A protein surface that mixes exposed aromatic and aliphatic side chains with charged groups poses a chemical problem: a binder must cover the nonpolar parts without stranding polar groups away from water. The surface considered here belonged to a GNAT-family acetyltransferase from Alteromonadales, and the binder was an 89-residue miniprotein. All structures and outcomes below were computed, and no affinity was measured.

Target sequence: MDEIKGIFKSWHNEVDTKQVFNFTLNAPSAEEFNRLRTETGWGTAPVDTVNNSLNNSLFFVCVFQETRLIATGRVIGDDGLFFYIQDVIVAKAYQGSGLGHFIMQAIEMYLTQQVTQGTTVGLFCAQGKEGFYKKYQYLVRDGSELGFGMCKFY

Starting binder: MSLPLLIPAVQLLLAVIAKKEGKPYPKFKAEVEEEISDELVEMIVKVLKKAEEAESKEELREFMEKYLEETEDEDVKQVLKMFIRAVSQ

Predicted structure:
Amino acid sequence: MDEIKGIFKSWHNEVDTKQVFNFTLNAPSAEEFNRLRTETGWGTAPVDTVNNSLNNSLFFVCVFQETRLIATGRVIGDDGLFFYIQDVIVAKAYQGSGLGHFIMQAIEMYLTQQVTQGTTVGLFCAQGKEGFYKKYQYLVRDGSELGFGMCKFY
Amino acid sequence: MSLPLLIPAVQLLLAVIAKKEGKPYPKFKAEVEEEISDELVEMIVKVLKKAEEAESKEELREFMEKYLEETEDEDVKQVLKMFIRAVSQ
């Protein structure tokens, strides 16, 4: 039996009809992006600023249920020495379903293809999510060997 | 190898592991449009069978590391490296 060549094709056919998702590696629309950020407690920004930000991303992964954006994550940076994981967001109704890990695995696969000696990958972790990112070997900067992260809001 | 092939492949392996552990795993519609070599398919099937049989993630990782050392196929190597990394997280 040619089960081997059917493995990837059958993946489509074994999906639970109630939780059928798809994904793309394209940036979402500014409208969907802002909606997801607002739903999860992040602020909004002018549409032109959002569009410019999305267009300057190095990598995007977006998860949809039908046409609704329900999870996303991206990488920004200089494509060489510094990469930054940003906007890892899972819609509240879908949290606990493994989508956050799917997003991070996609990001990690991208980064593995792009990084080299001397590359730094950073992120600012949402409060209480340190354990999630530690699974992917991200260090918490706690002021002992490495200084704390710093930011400024405008 | 393209991320549109790698992502579904890694997700399939992680879904097998999550199912054994009683953890949630999302299911995706994915069509793989790239031609997949016989060598790559053979490796994926062997790894998936080992994931079902292994008593620990360490046993699975050791199987994959041995496979990685023995293969000369560059696509197989690339996917195995991604599998090993994903299982180790």

In the starting model, the binder's first helix lay against the target's Phe23, Phe102 and Met109, and the following loop ran alongside the target's Phe21. Each mutant was made from, and compared with, the best design so far.

## Mutant 1: P24A/K27F

In the binder's loop, Pro24 touched the target's Ser97, while Lys27 touched Val15 and hydrogen-bonded to the backbone of Glu14. The P24A/K27F form was predicted to grip the target less tightly. Ala24 and Phe27 kept the Ser97 and Val15 contacts and the backbone pairing with Phe21, but the Glu14 bond disappeared. That loss, or a looser loop without proline, may have been responsible.

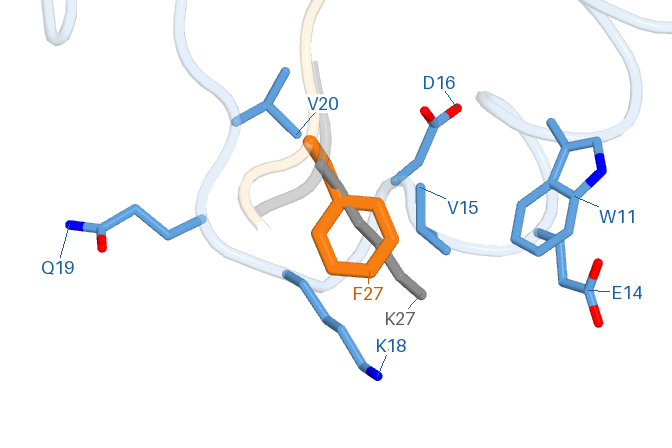
K27F near the target's Glu14 and Val15, with the old side chain gray, the new one orange and target residues blue. Only one of the repeated predictions is pictured each time, with dashes for its possible hydrogen bonds; the text goes by what most predictions agree on, which may be fewer bonds.

## Mutant 2: I44V

Ile44, in the binder's second helix, had no persistent contact with the target. Once I44V was in the sequence, predicted affinity was far lower, and the binder could not be placed reliably. The contacts did not explain this, although the missing methyl group may have supported the binder's own core.

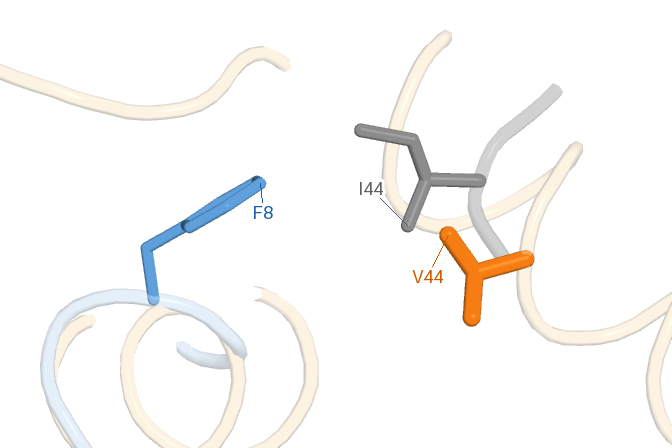
I44V, overlaid on the earlier pose, near the target's Phe8.

## Mutant 3: A30H

The binder's loop residue Ala30 grazed the target's Phe8 and His12. The A30H variant probably bound much worse, according to the prediction. No dependable complex emerged, perhaps because a bulky, polar imidazole did not fit where a methyl group had sat.

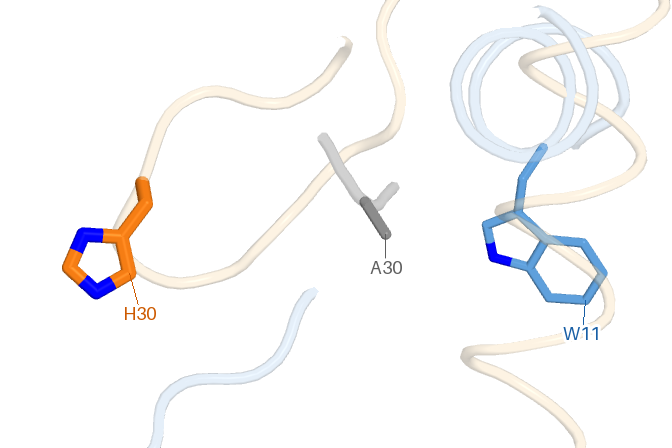
A30H, overlaid on the earlier pose, near the target's Trp11.

## Mutant 4: L3E

Leu3, early in the binder's first helix, lay against the target's Phe59, Met109, Tyr110 and Gln113. When L3E was introduced, computed affinity fell sharply, and the binding geometry became uncertain. Burying a carboxylate in this largely nonpolar patch would probably cost its hydration with little in return.

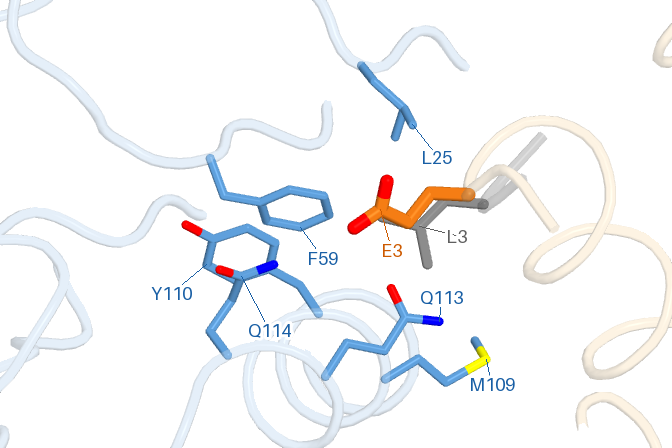
L3E among the target's Leu25, Phe59, Met109 and Tyr110.

## Mutant 5: K49S

Lys49, in the binder's second helix, only brushed the target's Glu3. The K49S form was predicted to grip the target about as tightly. Ser49 made no lasting contact, and the binder's Val45 left the target's Ile7. The exposed charge pair had apparently contributed little, and the mutation was not kept.

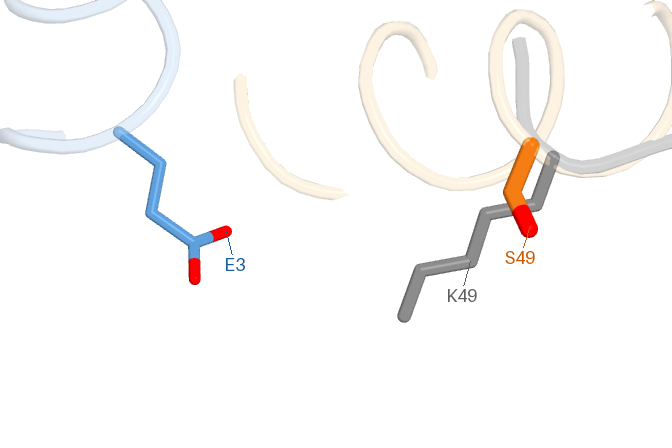
K49S near the target's Glu3.

## Mutant 6: K27M/K29L

The binder's Lys27 and Lys29 both paired with the backbone of the target's Phe21. Lys27 also engaged Glu14 and Val15, and Lys29 touched Val20. With K27M/K29L in the sequence, expected affinity was far lower, and no convincing arrangement was found. As in the first mutant, position 27 had lost its hydrogen-bonding amine, but neither pair of mutations isolated that effect.

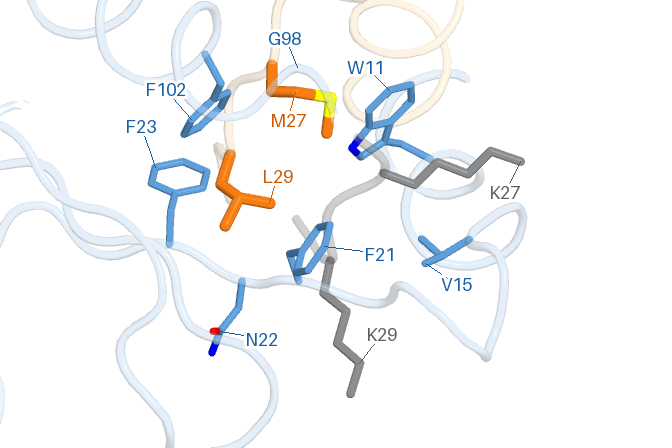
K27M/K29L, overlaid on the earlier pose, near the target's Val15, Phe21 and Asn22.

## Mutant 7: A30V/I36P

In the binder's loop, Ala30 lightly touched the target's Phe8 and His12, whereas Ile36 had no regular partner. The A30V/I36P variant was predicted to bind better and became the best design so far. Val30 grazed His12, and Pro36 grazed the target's Met1 and Ile4. The binder's Glu35 gained a salt bridge to the target's Lys5, while its Val45 lost the target's Ile7. Proline may have steadied the loop, and valine may have fitted where histidine had not, but neither could be credited alone.

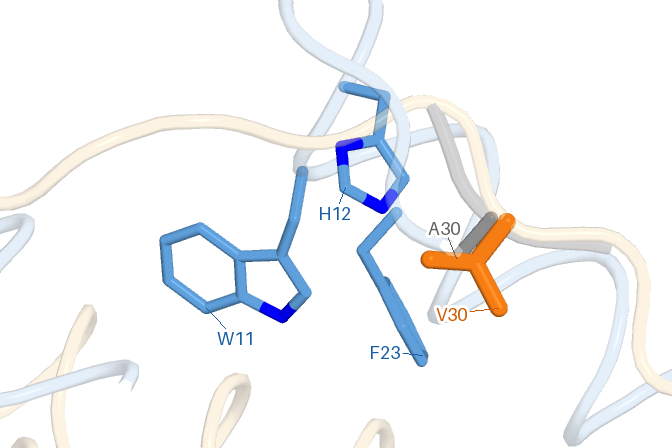
A30V near the target's Trp11, His12 and Phe23.

## Mutant 8: F28D/S37G

The binder's Phe28 nestled among the target's Phe21, Asn22, Phe23, Val63 and Phe102, with a backbone hydrogen bond to His12. Ser37, further along the loop, skimmed the target's Met1. On introducing F28D/S37G, predicted affinity dropped steeply, leaving no trustworthy model of the complex. A small anion was probably a poor substitute for the ring in an aromatic pocket, though glycine may also have loosened the loop.

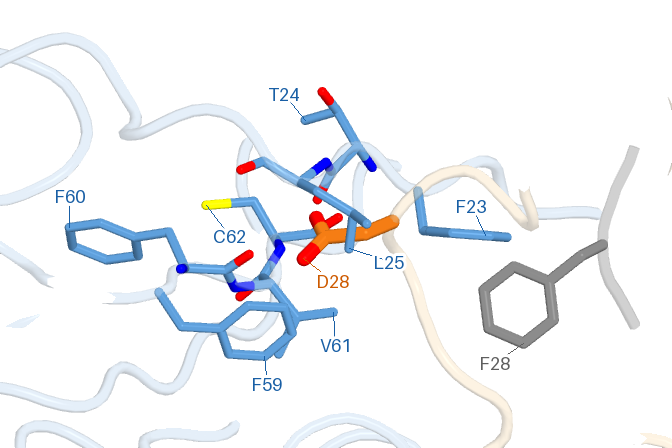
F28D, overlaid on the earlier pose, with the target's Phe23, Leu25 and Phe59.

## Mutant 9: P26R

Pro26, in the binder's loop, rested on the target's Phe21, Gly98 and Leu99. The P26R form was predicted to grip far less tightly, and its position on the target was unresolved. Arginine probably sacrificed both a compact nonpolar fit and the backbone restraint that proline had provided.

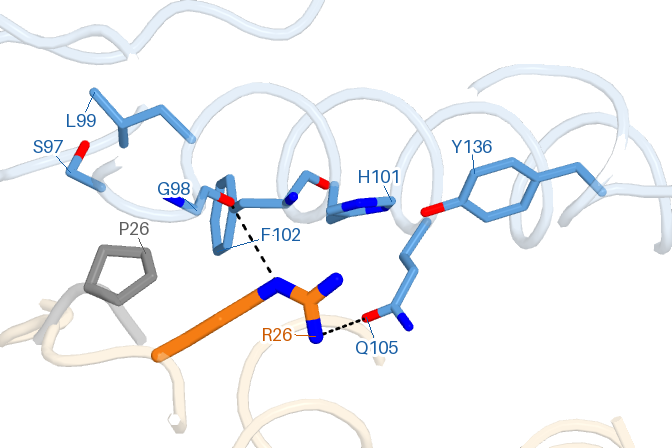
P26R near the target's Gly98, Leu99 and Phe102.

## Mutant 10: K19M/F28H

Lys19, in the binder's first helix, had no sustained target contact, while Phe28 filled the pocket lined by the target's Phe21, Phe23 and Phe102. Once K19M/F28H was in place, computed affinity was much lower, with no reliable placement. Histidine retained a ring, but perhaps one too small and polar for this pocket. A contribution from K19M could not be excluded.

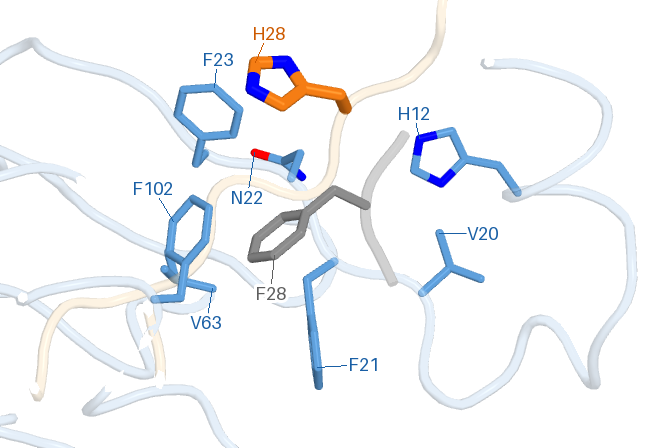
F28H, overlaid on the earlier pose, among the target's Phe21, Phe23, Val63 and Phe102.

## Mutant 11: P8L

Pro8, within the binder's first helix, touched the target's Phe23. The P8L variant probably bound better, by the prediction, and was carried forward with A30V/I36P. Leu8 kept the Phe23 contact. The binder's Leu3 gained the target's Leu25, while both Leu3 and the binder's Met1 lost Gln113. Leucine supplies the backbone NH that proline lacks, so it may have regularized the helix while offering Phe23 more nonpolar surface.

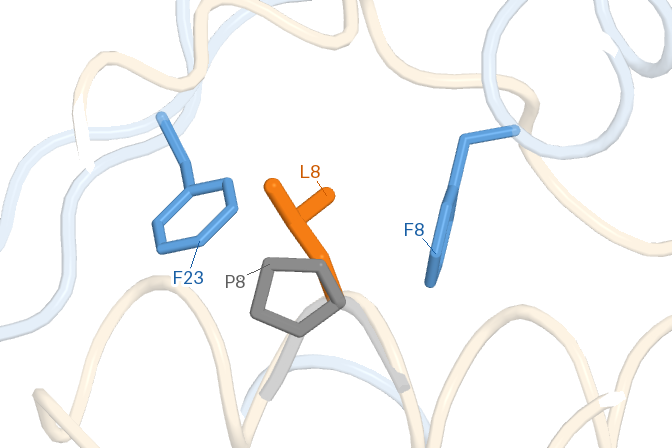
P8L beside the target's Phe8 and Phe23.

## Mutant 12: F28E

The binder's Phe28 still occupied the pocket formed by the target's Phe21, Phe23, Val63 and Phe102. When F28E alone was introduced, predicted affinity fell heavily, and no credible complex was obtained. This isolated position 28 and, consistent with the aspartate and histidine mutants, suggested that the pocket needed a large nonpolar side chain.

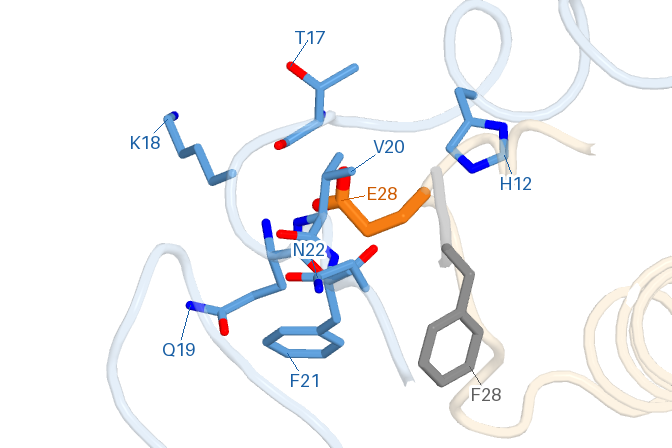
F28E, overlaid on the earlier pose, near the target's His12, Val20, Phe21 and Asn22.

## Mutant 13: I7M/R85Y

Ile7, in the binder's first helix, contacted the target's Phe23, Leu25, Phe102, Ala106 and Met109. Arg85, in its fourth helix, hydrogen-bonded to the target's Thr112. The I7M/R85Y form was predicted to grip much less tightly. Met7 kept the same partners, but Tyr85 bonded to Glu108 instead, and the binder's Gln89 lost its hydrogen bond to the target's Gln105. Either methionine's flexibility or the rearranged polar edge could have been costly.

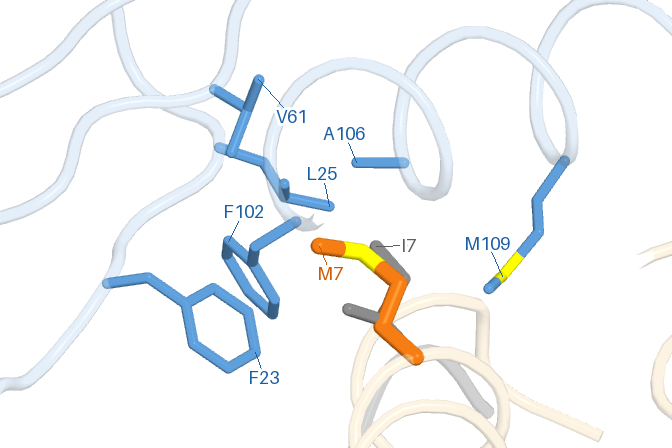
I7M among the target's Phe23, Leu25, Phe102, Ala106 and Met109.

## Mutant 14: V10Y

Val10, in the binder's first helix, lay against the target's Met109. With V10Y in the sequence, expected affinity was far lower. Tyr10 retained Met109 and reached Gln105, but the binder's Met82 lost contact with the target's Thr112, and the Arg85–Thr112 and Gln89–Gln105 hydrogen bonds broke. The large ring probably pushed the binder's fourth helix away from the target.

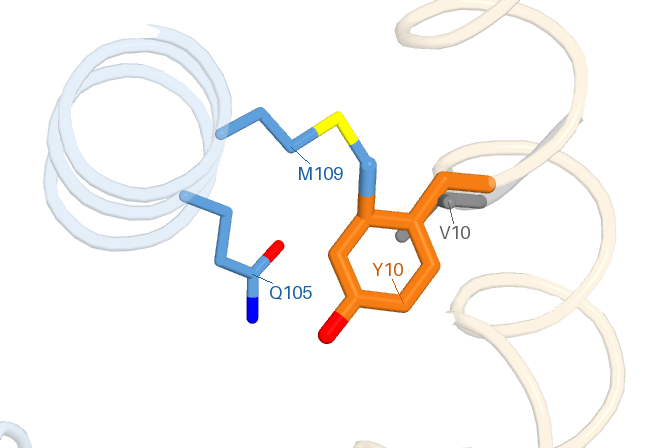
V10Y beside the target's Gln105 and Met109.

## Mutant 15: L12A

Leu12, in the binder's first helix, touched the target's Phe8 and Trp11. The L12A variant was predicted to bind about equally well and was not kept. Ala12 retained Phe8 but lost Trp11, suggesting that this contact added little.

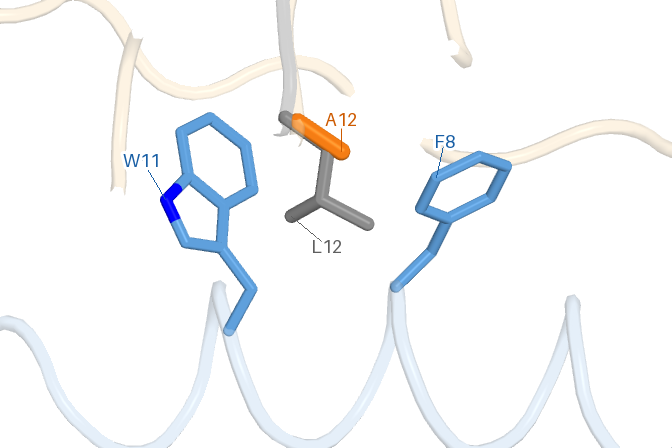
L12A near the target's Phe8 and Trp11.

## The final design

The best design overall carried P8L/A30V/I36P. It had a confidently modelled interface and was predicted to bind better than the starting binder.

Final binder: MSLPLLILAVQLLLAVIAKKEGKPYPKFKVEVEEEPSDELVEMIVKVLKKAEEAESKEELREFMEKYLEETEDEDVKQVLKMFIRAVSQ

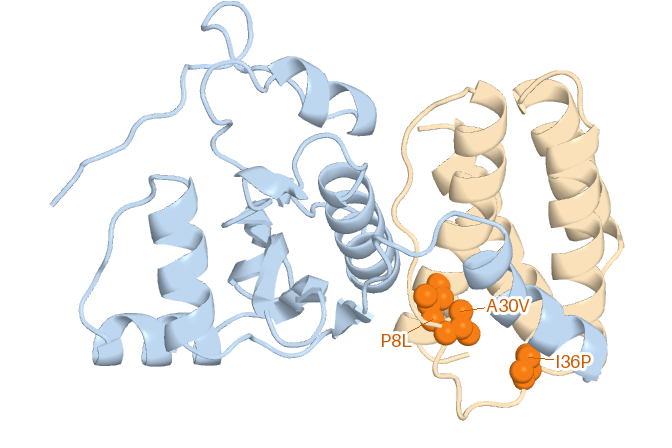
The final complex, with the target pale blue, the binder pale orange and the mutated side chains as orange spheres.

The predictions favored a nonpolar center. On the binder, this meant leucine at position 3 against the target's Phe59 and Tyr110, isoleucine at 7 against Phe102 and Met109, leucine rather than proline at 8 against Phe23, and phenylalanine at 28 in the aromatic pocket. They also favored the binder's Pro26 and the lysines whose backbones paired with the target's Phe21, together with Val30 and Pro36 as a pair. At the edge, the better designs preserved hydrogen bonds from the binder's Arg85 and Gln89 to the target's Thr112 and Gln105.

Binder positions 12 and 49 tolerated smaller side chains. The changes to avoid, on these predictions, were charge at positions 3, 26 and 28, bulky rings at 10 and 30, and shortening of Ile44.